Mutating a minibinder against a glutamate–tRNA ligase family protein

The starting design is a 63-residue minibinder that lays a four-stranded sheet against a glutamate–tRNA ligase family protein from Nitrobacteraceae, or possibly one domain of it. The structures described here are models, and each effect on binding is a judgment computed from them rather than a measurement.

Target sequence: DGLFAAGVPYALRLDMAAAIALAGELSWQELGKGPDGETGTIAARPEAWGDVIIARKETPTSYHLSVVIDDALQGITEVVRGADLFWSTSVHRLLQHLLGLPAPVYRHHALLRDAEGRKLSKSTGSTGL

Starting design: EPYNYIPYILNPNGKYSVELRLRDELFYLFIVEEDGKYYLRFIRVSEDGEISISEILLKPEPD

Predicted starting complex, target first:
Amino acid sequence: DGLFAAGVPYALRLDMAAAIALAGELSWQELGKGPDGETGTIAARPEAWGDVIIARKETPTSYHLSVVIDDALQGITEVVRGADLFWSTSVHRLLQHLLGLPAPVYRHHALLRDAEGRKLSKSTGSTGL
Amino acid sequence: EPYNYIPYILNPNGKYSVELRLRDELFYLFIVEEDGKYYLRFIRVSEDGEISISEILLKPEPD
Repeated sequence: DGLFAAGVPYALRLDMAAAIALAGELSWQELGKGPDGETGTIAARPEAWGDVIIARKETPTSYHLSVVIDDALQGITEVVRGADLFWSTSVHRLLQHLLGLPAPVYRHHALLRDAEGRKLSKSTGSTGL
Repeated sequence: EPYNYIPYILNPNGKYSVELRLRDELFYLFIVEEDGKYYLRFIRVSEDGEISISEILLKPEPD
């Protein structure tokens, strides 16, 4: 429609309610710990994230979609990253399910902080077969 | 012609294309507008040629 007319910027967001209705209940396997010690089978809570951005006309920054696609294309079976990303896994699981992509296991690790509370650690991932 | 395909391919890090390969399957990932609604459309082509189509509903907004 008019949003795709020349020169008009736009964003396209996931309709989270529709997505959840299609997907039903989802979970992931956590080998590390979330911020409150969460581990094992974690119930995904994608509804807390709302209608996340999937694409923009002039800014190709769709973190959630690109992470999901990149992990699948690289054959990643275990994701290692900082616990600040723990709950974002809810969105990633939803997208993996809806797109029929494999779900990795996750290992979130505690963030080291200095006396001023600044983060001292970085996330890493691993590739599997 | 009832539909307009949006020419934009998802390209958040330059990785999305019209054609992607995953485990001997091809899939196509793109955005379409049909009857005033916007979808992320995902088409999978299996190695024996079987085709499946799925969609995720999107909400457009001015950025």

The binder's fourth strand runs along a target strand, with binder L57, K59, E61 and D63 making backbone hydrogen bonds to target D15, R13, A11 and P9, respectively. Binder K59, E61 and D63 add salt bridges to target D51, R13 and R56. Beside this seam, binder L29, L40, F42 and I56 cover nonpolar helix residues, including the target's L65, I69, L98 and L99. Each variant is built on the running best, initially this design.

Introduced into the starting design, E33Y, E55F and D63G produce no net change in predicted binding. Neither new aromatic ring finds a lasting partner. Glycine gives up the hydrogen bond to target P9 and the salt bridge to target R56, while the binder repositions and brings its Y8 against target T61 and L65. Gains may be offsetting losses, and the starting design stays.

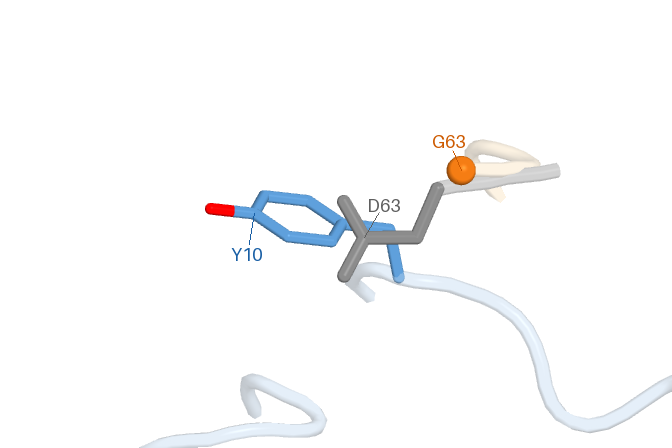
D63G near target Y10, with the old binder overlaid on the new pose; in the close-ups, old side chains are gray, new ones orange and target residues blue. Dashes in these pictures mark polar contacts in a single prediction; the text goes by what most predictions agree on, which may be fewer bonds.

If V18R, P60K and E61V are introduced, binding is expected to improve. In the fourth strand, proline 60 touched only target L3, whereas lysine lies against F4, Y10 and L12 in an adjusted pose. Its long hydrocarbon stem suits these nonpolar neighbors, and removing proline may also regularize the strand. Binder V61 retains the backbone bond to target A11 and trades the R13 salt bridge for packing. Position 18 makes no consistent contact with either side chain. The three mutations are carried forward together.

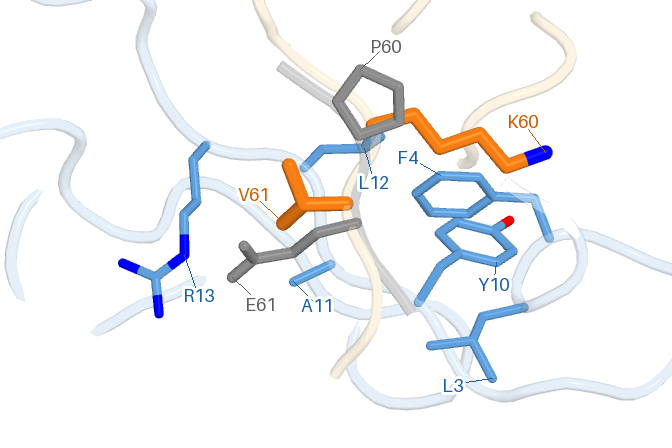
E61V and P60K beside target L3, F4 and Y10 through R13.

The Y5E variant should bind about as well as the running best. Position 5, in the binder's helix, has no lasting contact with the target as tyrosine or glutamate, which probably explains the indifference. Y5 stays.

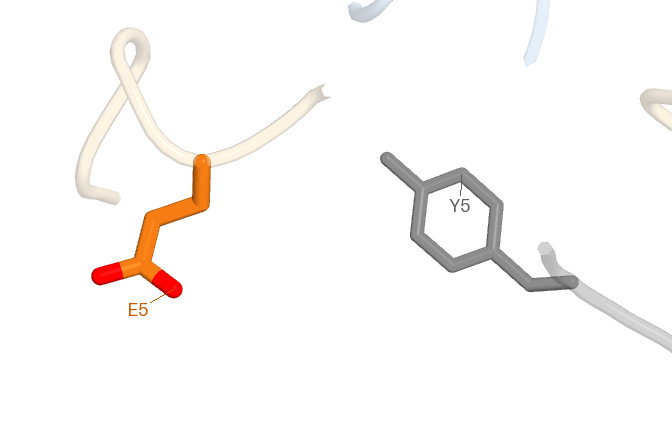
Y5E, with the old binder overlaid on the new pose and no target residue near enough to draw.

For Y8H, Y38R, F42H and R44Q, the predicted direction of binding is sharply downward. In the third strand, Y38 rested on target L12, which arginine only grazes. Histidine 42 hydrogen-bonds to the backbone of target L99 but loses phenylalanine's contact with L101, and glutamine 44 drops the hydrogen bond to target G100. Position 8 loses a faint touch on target T61, and the binder moves. Polar groups probably cover these leucines poorly, but no single mutation can be blamed. The set is discarded.

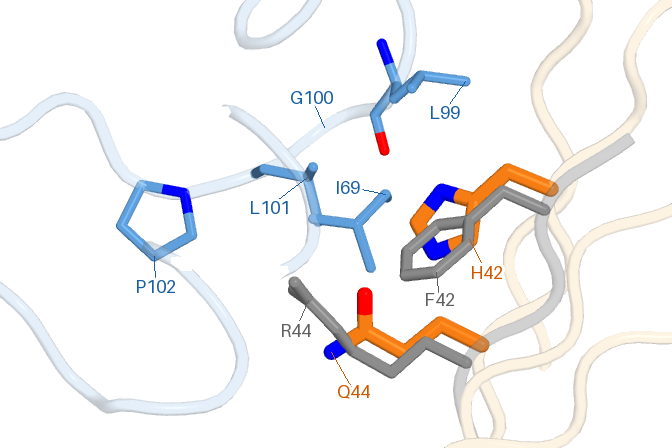
F42H and R44Q near target I69 and L99 through P102.

S17L and F42L, compared with the running best, produce tighter predicted binding. Leucine 42 meets target L99 and L101 as phenylalanine did, and leucine 17 just reaches target P60 and T61. The larger change is in how the binder sits. Its R44 loses the bond to target G100, but its first strand engages: R18 and L20 settle against target I69, and R18 forms a salt bridge with target D70. The smaller side chain at 42 may permit this approach, though neither mutation is tested alone. Both are kept.

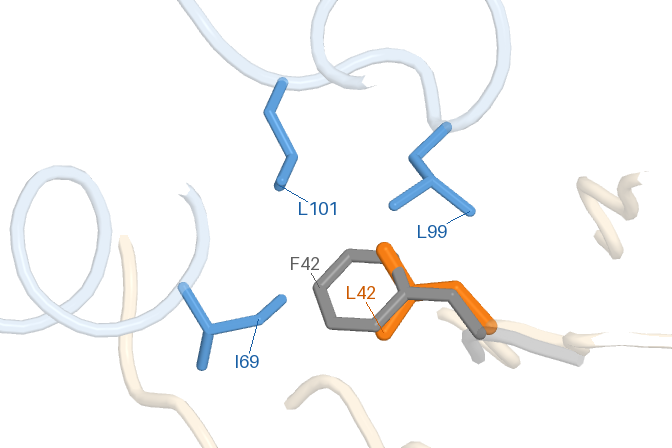
F42L among target I69, L99 and L101.

The computed outcome of V61E is no real change in binding. Restoring glutamate recovers the salt bridge with target R13, but sacrifices valine's packing and puts a negative charge near target D51. These effects plausibly cancel, while the backbone bond to target A11 persists. The result also suggests that E61V was not the main source of the earlier gain. V61 stays.

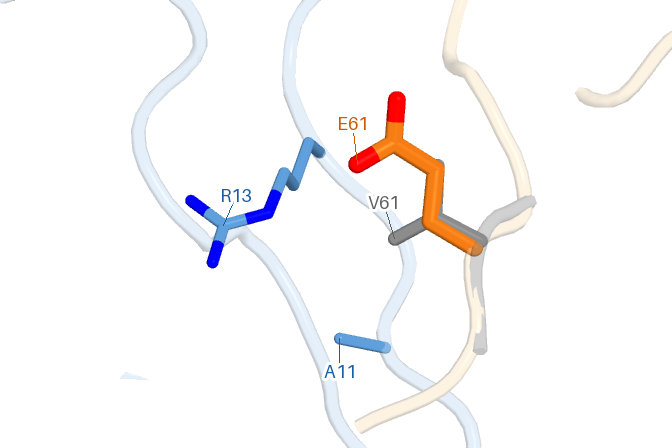
V61E beside target A11 and R13.

Introduced into the running best, I56K produces a large loss in predicted binding. Isoleucine 56, in the fourth strand, nestles among the target's L14, L95, L98 and L99. With lysine, the complex can no longer be modelled reliably, so its new contacts are unknown. The likely cause is the cost of burying a charge among leucines that offer it no partner. I56 is retained.

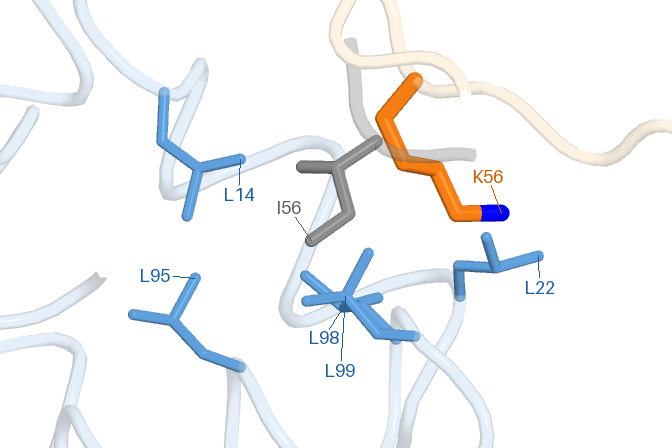
I56K with target L14, L22, L95, L98 and L99.

If L20F is introduced, modelled binding improves. Leucine in this first-strand position reached only target I69, whereas phenylalanine spans I69, L73 and L101. Binder S54 also gains a hydrogen bond to the backbone of target L99. Because the mutation stands alone, the gain belongs to it, most likely because the broad ring covers nonpolar surface that leucine left open. F20 joins the running best.

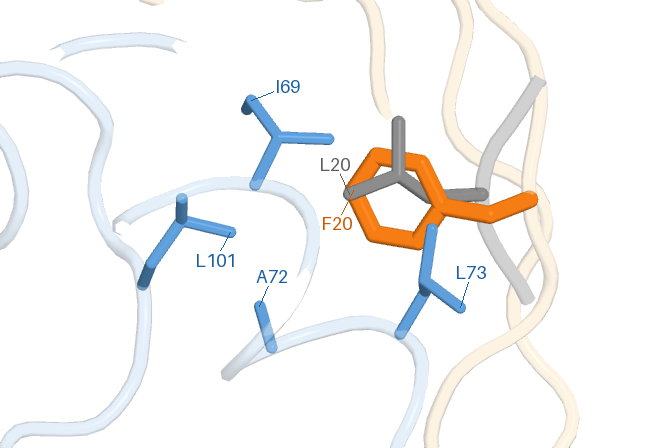
L20F among target I69, A72, L73 and L101.

The variant with Y38R, L57F and K60F is expected to bind far less tightly than the running best. Arginine 38 skims the target where tyrosine lay against L3 and L12. Phenylalanine 57 keeps the backbone bond to target D15 but moves its packing to A18, and phenylalanine 60 meets target Y10 and L12 as lysine did. Binder V61 and D63 both lose packing against target A11. Y38R has now appeared in two large losses, which makes it a suspect without proving the case. None is kept.

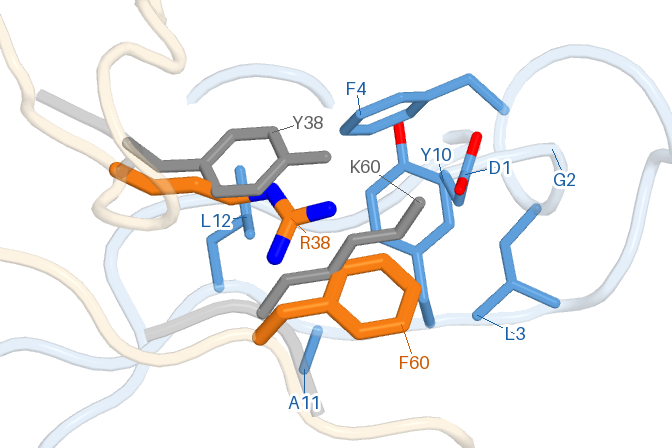
K60F and Y38R near target D1 through F4 and Y10 through L12.

For R18Q, L57E and K60N, computed binding moves steeply downward. Glutamine 18 forfeits the salt bridge to target D70 and most of the contact with I69. Glutamate 57 keeps its backbone bond but sets a negative charge beside target D15. The shorter asparagine 60 reaches target L12 but no longer Y10. Binder D63 gains a salt bridge to target R13 while losing its backbone bond to P9. Each mutation has a plausible cost, and all are dropped.

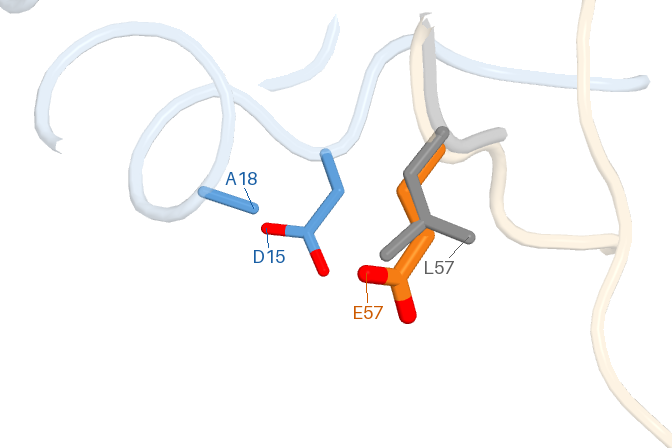
L57E beside target D15 and A18.

F20Y and E33S, set against the running best, produce looser predicted binding. Tyrosine 20 touches the same target residues as phenylalanine, I69, L73 and L101, but brings a hydroxyl to a nonpolar patch. Serine 33, in the second strand, loses glutamate's contact with target L3. Nearby packing rearranges, with binder L29 leaving target I69 and binder L40 leaving target L99. Either mutation could be responsible, and neither is adopted.

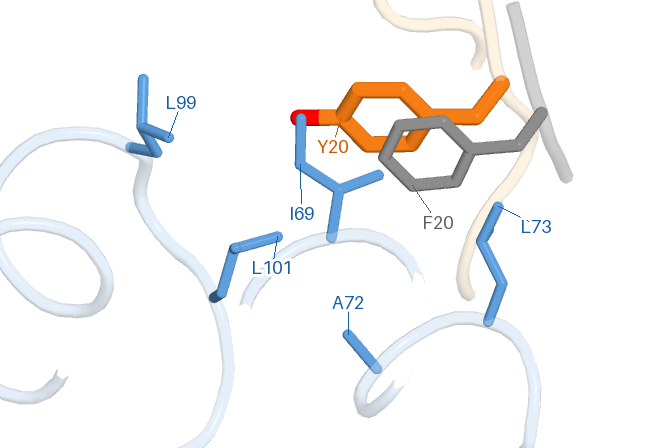
F20Y among target I69, A72, L73, L99 and L101.

The predicted outcome of E1Q, L22V, E25D and I56F is a gain in binding. Binder positions 1 and 25 remain out of steady reach of the target. Binder V22 keeps the contact with target P102 and adds A72. Phenylalanine 56 lies against the target's L22 and L98, giving up L14, L95 and L99, while binder L58 takes over the contact with L14. Binder L17 and L57 gain packing, and L29 and L40 lose some. Repacking around positions 22 and 56 is the likeliest explanation, although the credit cannot be divided. All four are carried forward.

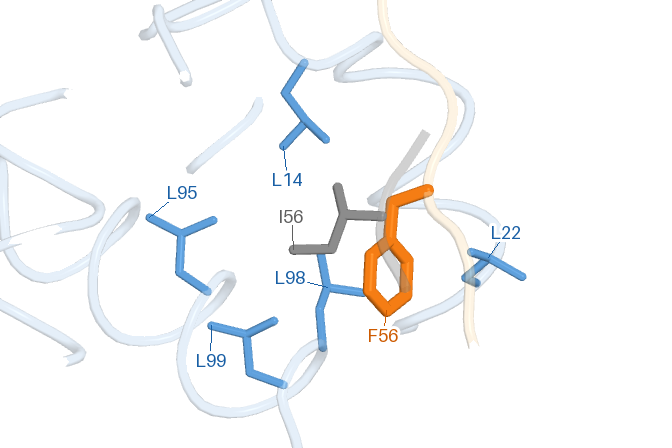
I56F with target L14, L22, L95, L98 and L99.

Introduced into the running best, R21E produces no net change in modelled binding. This first-strand position only brushes target L73 with either side chain, so reversing its charge probably matters little. Several nonpolar contacts elsewhere come and go without apparent consequence. R21 stays.

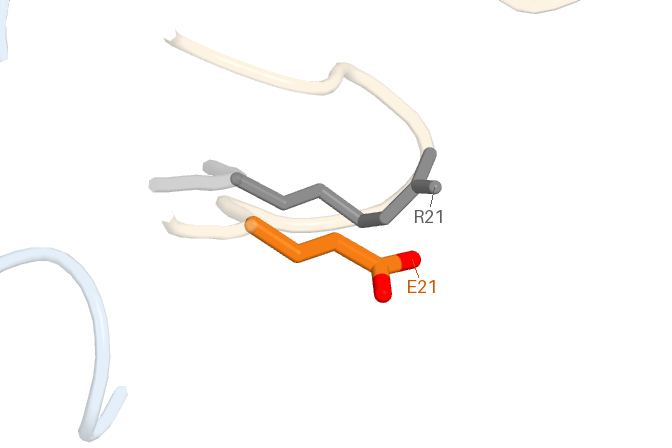
R21E, with no target residue close enough to draw.

If L26K is introduced, binding is expected to stay about the same. Neither leucine nor lysine at this second-strand position engages the target. Unlike the lysine tried at position 56, this charge appears to lie clear of the interface. L26 stays.

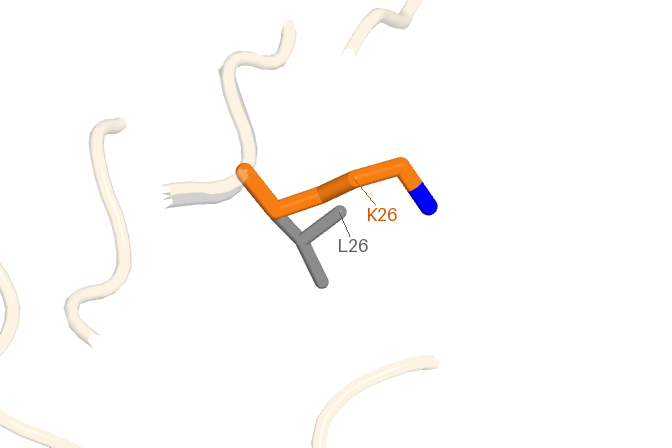
L26K, with no target residue within drawing range.

The variant with L17I, F27L, L42M and L58I should bind about as well as the running best. Isoleucine 17 keeps target P60 but loses T61, leucine 27 largely withdraws from target L101, and methionine 42 still meets target L99. Isoleucine 58 trades target L14 and I54 for L12, while binder L40 regains target L65 and L99. Every replacement is nonpolar, and the sheet seems able to redistribute its packing. The running best is unchanged.

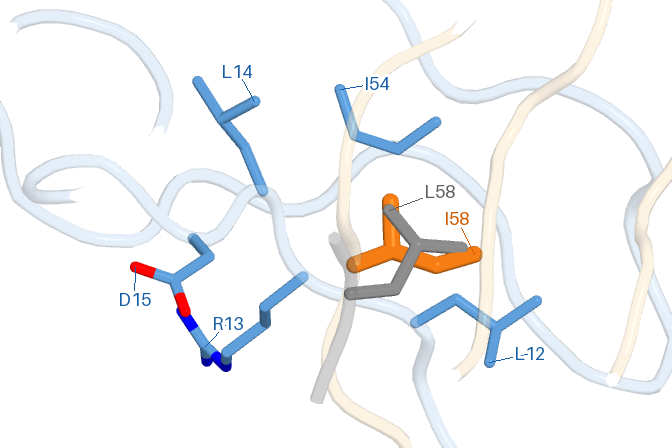
L58I beside target L12 through D15 and I54.

For L42W and K60F, the predicted direction of binding is downward. Tryptophan 42 adds target L98 to its contact with L99, and phenylalanine 60 again matches lysine's contacts with target Y10 and L12. Elsewhere binder R18 and F56 gain packing, but L29, L40 and L57 lose their contacts with target L65, I54 and A18, respectively. The bulky indole may disturb the fit of the sheet, though K60F also featured in an earlier loss and the contacts do not settle the cause. Both are discarded.

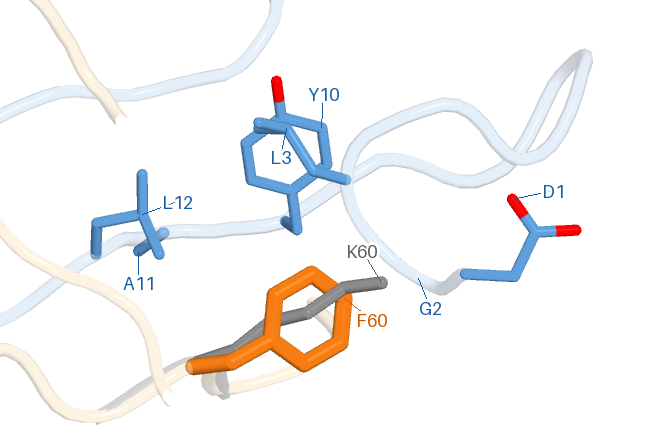
K60F near target D1 through L3 and Y10 through L12.

The best design overall carries E1Q, S17L, V18R, L20F, L22V, E25D, F42L, I56F, P60K and E61V. Its interface is modelled with confidence, and its predicted binding is far better than that of the starting design.

Final design: QPYNYIPYILNPNGKYLREFRVRDDLFYLFIVEEDGKYYLRLIRVSEDGEISISEFLLKKVPD

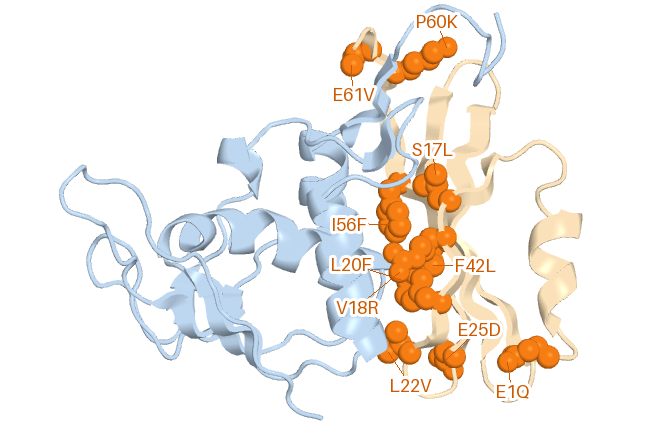
The whole final complex, with the target pale blue, the binder pale orange and side chains that differ from the start as orange spheres.

Against this target, the predictions favor a binder strand that pairs through its backbone with the target's P9 to D15 stretch, flanked by a nonpolar sheet face. Binder position 56 needs a hydrophobic side chain, isoleucine or phenylalanine, for the leucines around target L98. Position 20 does best with phenylalanine over target I69 and L101, and position 42 suits a medium-sized nonpolar residue such as leucine against target L99. With less certainty, since they changed only in groups, the predictions favor binder Y38 and K60 over target L12, and binder R18 opposite target D70. Position 61 accepts valine or glutamate, and positions 5, 21 and 26 tolerate the charges tried.

The clearest thing to avoid is a buried charge like lysine at binder position 56. Arginine at 38, an acid at 57 beside target D15, histidine or tryptophan at 42, tyrosine at 20, and phenylalanine or asparagine at 60 also deserve caution, as each appears only in combinations predicted to weaken binding.